# Side-chain swaps in a minibinder for PTS subunit IIA

The target is a Paenibacillus PTS lactose/cellobiose transporter subunit IIA, or possibly one domain of it: MRENELEENELEENELVAVAMEIILHAGNARKLIDEAFQYAKSGDFTTPKIKMEEANAEIVEAHRAQTKLIQEEARGITHEPSLLFNHAQDTLMIVSSEMQTTKRLIEVLESLM

The starting binder is this 66-residue sequence: SAYLIRQIARLAYTVDYLEDYIDDHIDEVENGGGEAADAKAATIDEFRGDIAEAREVMAELLRRLQ

Co-folded model of the target and the binder:
């Protein structure tokens, strides 16, 4: 028996961690873009925010795709130990997604008043 | 089974997020023209695919709970 079994387990663990980190990074990128969009809207620029929010949406969607893929593996009966990192990634994604939706509405209201 | 129910809820949020995007931007496709409208239409088509995929995973999880 060689190290092949340990290497396979390590690769699977690294993929799980990599997906969780990918979700966190995409969510962080989106949050920064959302904040930038709002700052432009506050200054009276309503064209730049649309671009920034679309870029933020692309980041959030990539994170949702990564989440769906990982959950699909569990639906196929692959058992994963609970992961605090993955739970954190999912929480972060939901928080940032909600921040985007709220900020989008705030920008729309601000535009309607100006 | 509580864990699986939570994952179904997470995917339901994904679906809701993508549906909200489509609802908010569909008028730009229907009323707009040119390159920007075409790009938005392509994005919406991609998101419809993402919604379908998420719903298939939710259905599979529901079957495993029964």
């Amino acid at each position: 028996m060689r190290e092949n079994e340990l290497e396979e387990n390590e690769l699977e663990e690294n993929e799980l961690v990599a997906v969780a980190m990918e979700i966190i990074l995409h969510a962080g990128n989106a949050r920064k873009l959302i904040d930038e969009a709002f700052q432009y809207a506050k200054s009276g620029d309503f064209t730049t925010p649309k671009i920034k929010m679309e870029e933020a949406n692309a980041e959030i969607v990539e994170a949702h795709r990564a989440q769906t893929k990982l959950i699909q593996e569990e639906a196929r009966g692959i058992t994963h130990e609970p992961s605090l990192l993955f739970n954190h990634a999912q929480d972060t994604l939901m928080i940032v997604s909600s921040e985007m939706q709220t900020t989008k509405r705030l920008i729309e209201v601000l535009e309607s008043l100006m | 089974s509580a864990y699986l129910i939570r994952q179904i809820a997470r995917l339901a949020y994904t679906v809701d997020y993508l549906e909200d995007y489509i609802d908010d931007h569909i008028d730009e496709v229907e009323n707009g023209g040119g390159e920007a409208a075409d790009a938005k239409a392509a994005t919406i088509d991609e998101f419809r695919g993402d919604i379908a995929e998420a719903r298939e995973v939710m259905a599979e999880l529901l079957r495993r709970l029964q």

Two binder helices lie against a helical site on the target. It offers nonpolar surface at Ile60, Val61, Ile71, Ala75 and Met94, among polar residues such as Asn57, His64 and Thr68 and charged ones such as Glu54, Arg65 and Asp91. The structures here are models, so every effect on binding is a prediction.

Each candidate is built on, and compared with, the best design so far, called the parent sequence. All swaps are in the binder.

## Along the target from Asn57 to Ala75

F47Y, on helix 2, is predicted to strengthen binding. Phenylalanine rests against target Val61, and tyrosine keeps that contact while hydrogen bonding to target Asn57. The added hydroxyl probably helps by reaching a polar partner without sacrificing the ring's packing. Tyr47 joins the parent sequence.

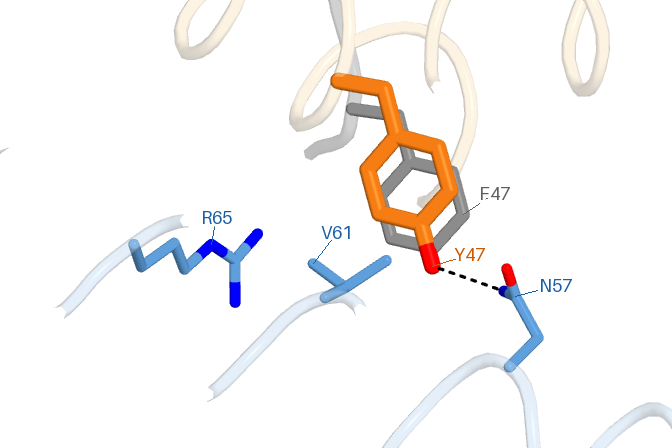
F47Y beside target Asn57, Val61 and Arg65, with the old side chain gray, the new one orange and target residues blue. The close-ups each come from a single predicted structure, whose polar contacts are dashed; only those that persist from model to model count as bonds in the text.

With L11N+E53D, computed binding goes down sharply. On helix 1, Leu11 covers target Thr68 and Ile71, whereas asparagine offers only a hydrogen bond to Thr68. On helix 2, shortening Glu53 removes its contact with that same threonine. Uncovering this patch is a plausible cause, though the two effects cannot be separated.

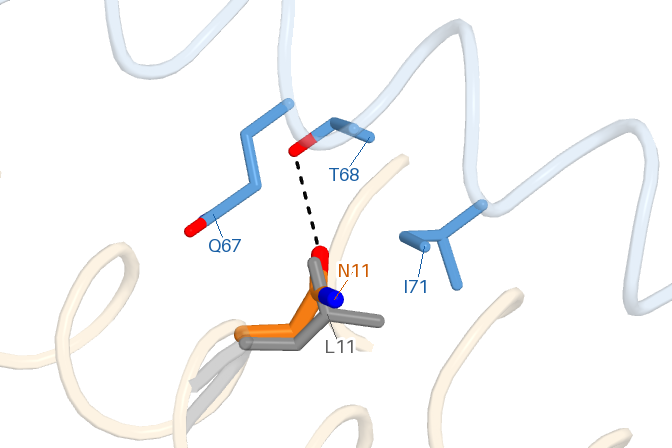
L11N with target Gln67, Thr68 and Ile71.

E46K+R64I, both on helix 2, is predicted to be tolerated. Lys46 trades a salt bridge with target Arg65 for packing against it, despite their like charges. Binder Ile64 settles against target Ala75, which arginine only grazes in the parent. Binding looks unchanged overall, and the parent stays.

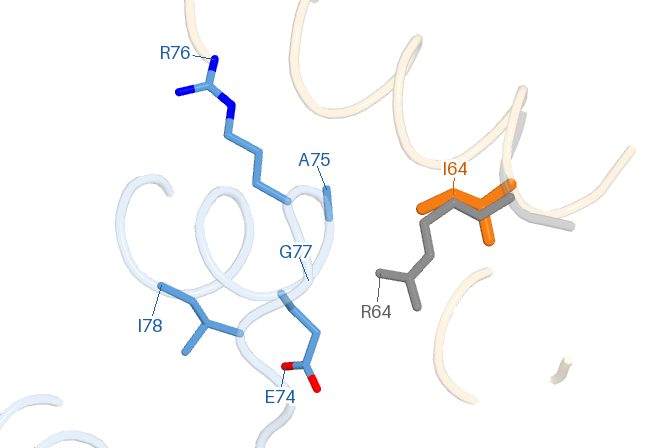
R64I near target Glu74, Ala75 and Arg76.

## Helix 1 and the target's Gln90 to Gln101 stretch

R6N+R10S leaves computed binding about level. Binder Arg6 has no consistent contact to lose, and asparagine only brushes target Gln90. Ser10 retains Arg10's hydrogen bond to Gln90 but gives up its packing and its salt bridge with target Asp91. Those contacts appear to contribute little.

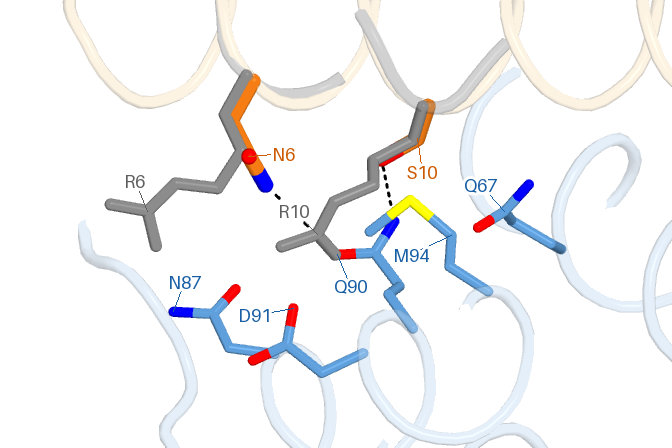
R6N+R10S with target Asn87, Gln90, Asp91 and Met94.

Y17Q is predicted to weaken binding. Binder Tyr17 hydrogen bonds to target Asn57 and lies against Ile60, Ser97 and Gln101. Glutamine makes only glancing contacts, suggesting that a flexible amide cannot replace the broad ring here.

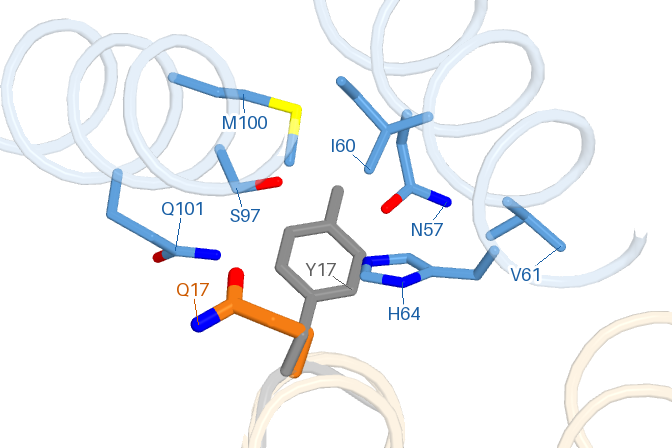
Y17Q among target Asn57, Ile60, His64, Ser97 and Gln101.

For Y13T+D20N, computed binding holds steady. Binder Tyr13 packs against target His64, Met94 and Ser97 and hydrogen bonds to the target backbone, nearly all of which threonine loses. Asn20 drops a faint contact with target Gln101. Binder Tyr17 picks up packing on His64, which may compensate.

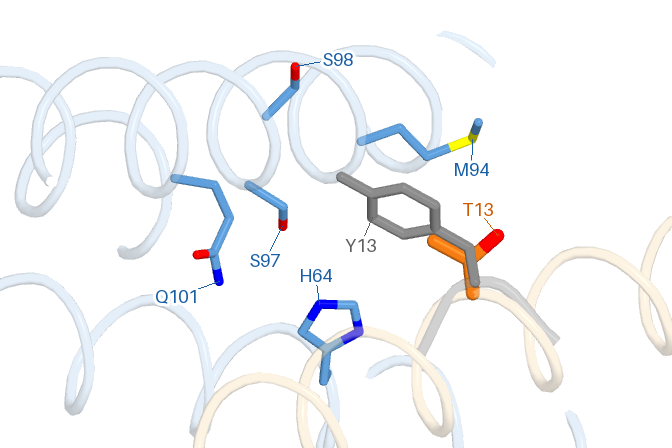
Y13T facing target His64, Met94, Ser97 and Ser98.

Y13H+Y47R is predicted to be damaging. His13 retains only the packing on target Met94. Arg47 still reaches target Val61, but loses the Asn57 hydrogen bond and brings positive charge near target Arg65. Since the previous candidate copes without Tyr13, position 47 is the likelier culprit, though it is not tested alone.

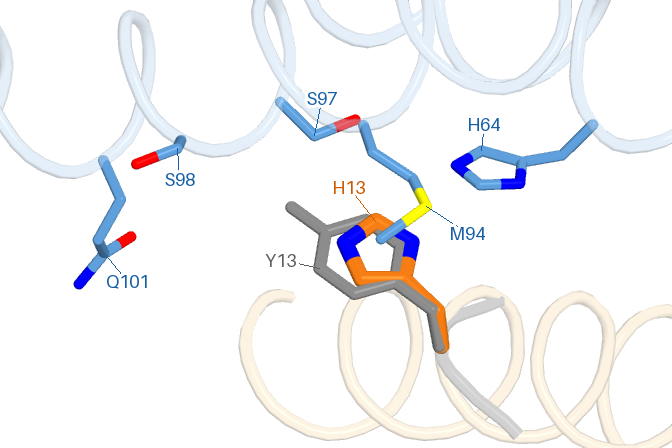
Y13H facing target His64, Met94 and Ser97.

## The rim at Ala75 and the surface around His64

R64H is predicted to be tolerated, without displacing the parent. Near the end of helix 2, histidine replaces arginine's light touch with a hydrogen bond to the backbone of target Ala75. A bond at this edge may be worth little because water competes for it.

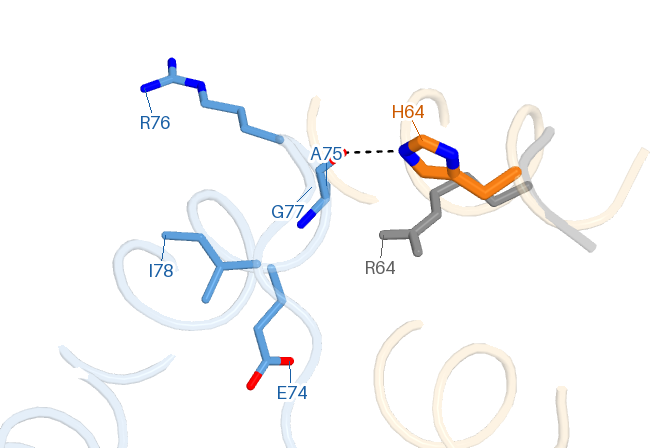
R64H near target Glu74, Ala75 and Arg76.

Computed binding goes down with Y17N+A54E. Asn17 loses tyrosine's packing and its hydrogen bond to target Asn57. The binder's new Glu54, on helix 2, packs against and hydrogen bonds to target Thr68, but neighboring contacts with target His64, Gln67 and Arg65 disappear. The result fits a need for the ring at 17, although the glutamate could also contribute.

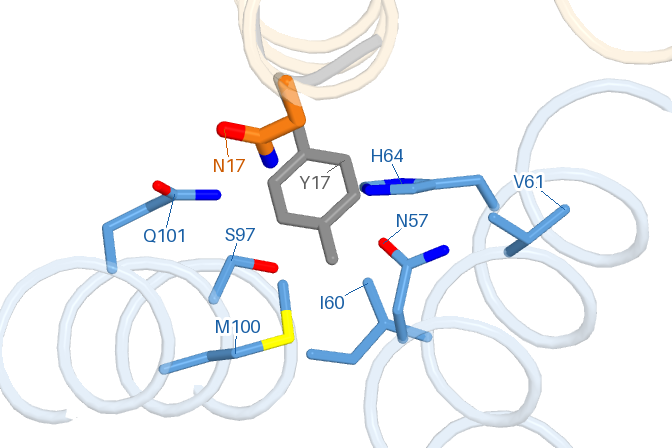
Y17N among target Asn57, Ile60, His64 and Ser97.

R10E makes little difference to computed binding, despite reversing a charge. Glu10 keeps only the packing against target Gln90, while binder Arg6 takes over the salt bridge with target Asp91. That handover may help, but R6N+R10S already suggests the bridge is dispensable.

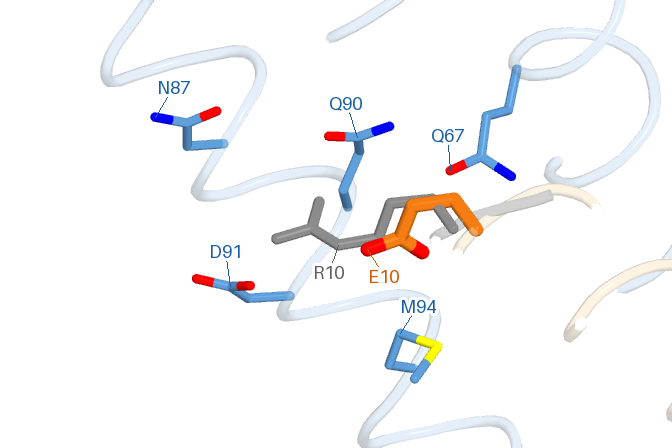
R10E with target Gln90, Asp91 and Met94.

## Around Thr68 and Ile71

E46D+V57Q is predicted to weaken binding. The shorter Asp46 no longer forms a salt bridge with target Arg65. Binder Val57, on helix 2, touches target Ile71 and Gln72, but glutamine keeps only Gln72. Because E46K+R64I loses the same bridge without apparent cost, the missing nonpolar contact is the stronger suspect.

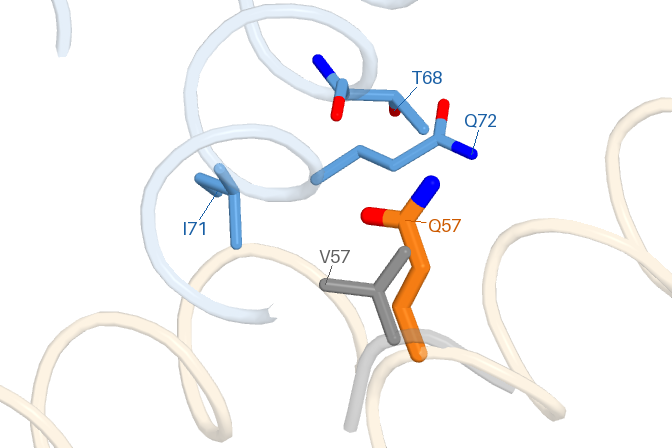
V57Q beside target Thr68, Ile71 and Gln72.

L11F+V57M is predicted to be severely damaging. Phe11 still contacts target Thr68 and Ile71, and Met57 extends valine's contacts to target Ala75. Elsewhere, binder Thr14 loses its hydrogen bond to target Gln67 and binder Asp50 its packing on Arg65, while other contacts form. The contacts alone do not explain so large a drop; perhaps two enlarged side chains crowd Ile71 and shift the helices.

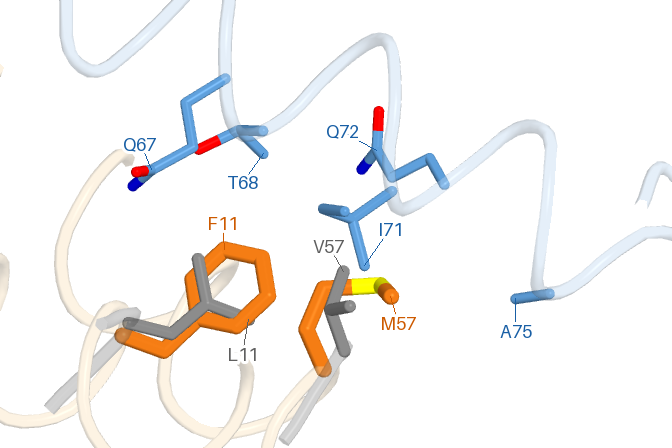
L11F+V57M around target Thr68, Ile71, Gln72 and Ala75.

R10A+T14K is predicted to be tolerated, and the parent is retained. Ala10 sheds almost all of arginine's contacts, with binder Arg6 stepping in at target Gln90 and Asp91. Lys14, on helix 1, keeps threonine's packing on target His64 and exchanges hydrogen bonds to His64 and Gln67 for one to Thr68. Position 14 apparently has room for a longer side chain.

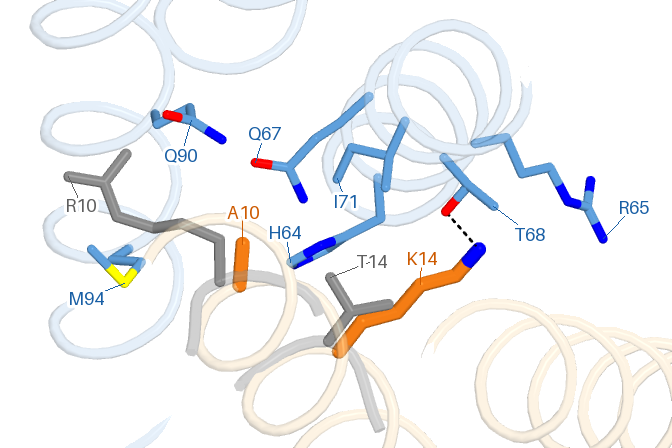
R10A+T14K with target His64, Gln67, Thr68, Gln90 and Met94.

## From Glu54 to Thr68

Y17E+K40E sends computed binding steeply down. Glu17 hydrogen bonds to target His64 and Ser97 but loses the ring's packing and the Asn57 bond. On helix 2, Glu40 abandons lysine's salt bridge with target Glu54. Losing both the ring and a matched charge may account for the size of the drop.

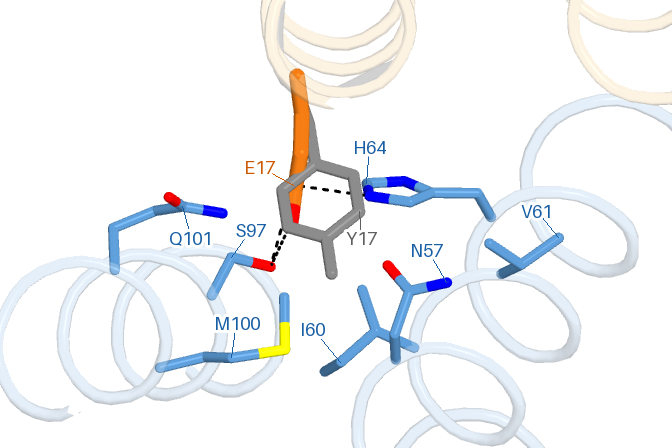
Y17E among target Asn57, Ile60, His64 and Ser97.

A9R+A54T is predicted to be advantageous. Neither alanine nor arginine at position 9 of helix 1 contacts the target consistently, and Thr54 only skims target Thr68, as alanine does. Binder Arg10 even loses its hydrogen bond to target Gln90, and binder Glu53 its packing on Thr68. The contacts do not explain the gain. Both swaps enter the parent sequence.

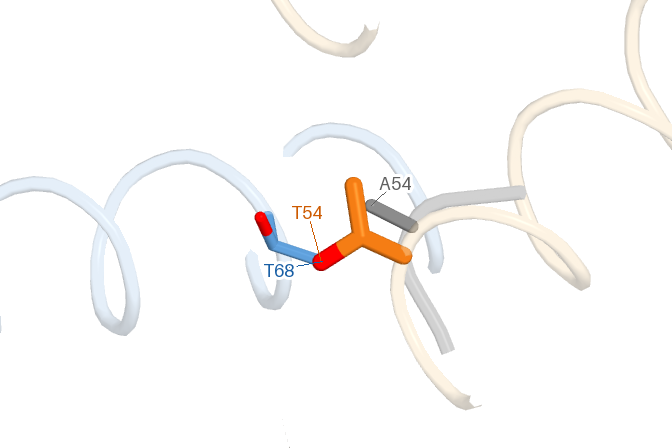
A54T next to target Thr68.

With I8L+T14F, computed binding goes up. Position 8, on helix 1, has no stable target contact before or after. Phe14 gives up threonine's hydrogen bonds to target His64 and Gln67 and spreads across Val61, His64 and Arg65, while binder Tyr17 loses contact with target Ser97 and binder Asp50 its packing on Arg65. Broader ring packing could explain the gain, but leucine may also help by favoring the helix. Both are carried forward.

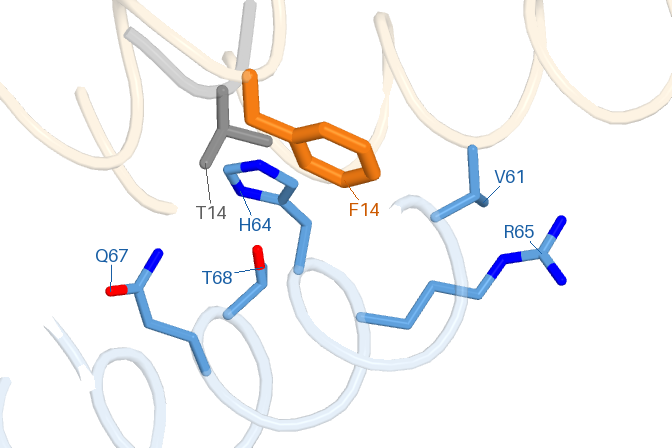
T14F against target Val61, His64, Arg65 and Gln67.

Y17W is predicted to be tolerated, with no clear gain. Tryptophan preserves tyrosine's hydrogen bond to target Asn57 and its packing on Ile60 and Gln101, and also reaches Ser97 and Met100. A large ring with a hydrogen bond donor seems sufficient, and the parent keeps Tyr17.

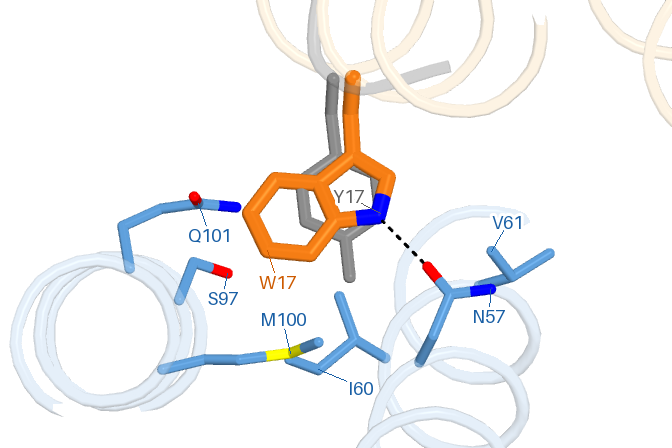
Y17W among target Asn57, Ile60, Ser97, Met100 and Gln101.

## The whole interface

The best design carries I8L+A9R+T14F+Y47 in helix positions 8, 9, 14 and 47, together with A54T. It is predicted to bind much more strongly than the starting binder, with a confidently modeled interface.

Its sequence is: SAYLIRQLRRLAYFVDYLEDYIDDHIDEVENGGGEAADAKAATIDEYRGDIAETREVMAELLRRLQ

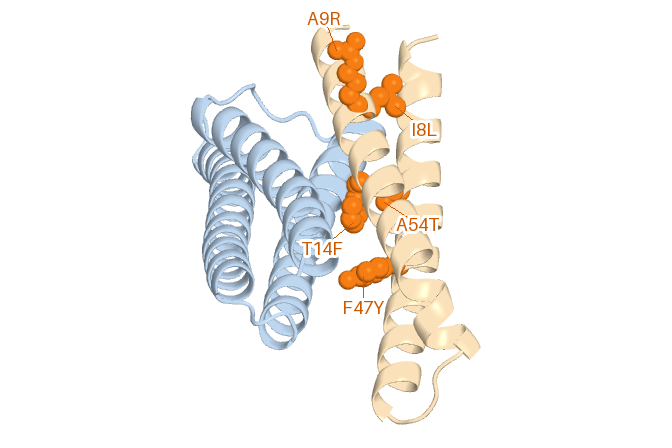
The final complex, with the target pale blue, the binder pale orange and side chains that differ from the start as orange spheres.

The predictions favor aromatic side chains over the target's Asn57 to Arg65 stretch. The clearest evidence is for tyrosine or tryptophan at binder position 17 and tyrosine at 47, each combining packing with a hydrogen bond to target Asn57. Phenylalanine at 14 fits this pattern, although it is only tested alongside another swap.

Around target Ile71, the models favor the moderate nonpolar side chains of binder Leu11 and Val57. Paired swaps that make either one polar, or enlarge both, fare poorly. Binder Lys40 opposite target Glu54 also seems worth keeping, again on paired evidence. Binder positions 10 and 64 look permissive, and 6, 13, 20 and 46 each accept a change in combination.

The main things the predictions discourage are trading the ring at 17 for a smaller polar group, crowding or uncovering target Ile71, and probably placing arginine at 47 beside target Arg65.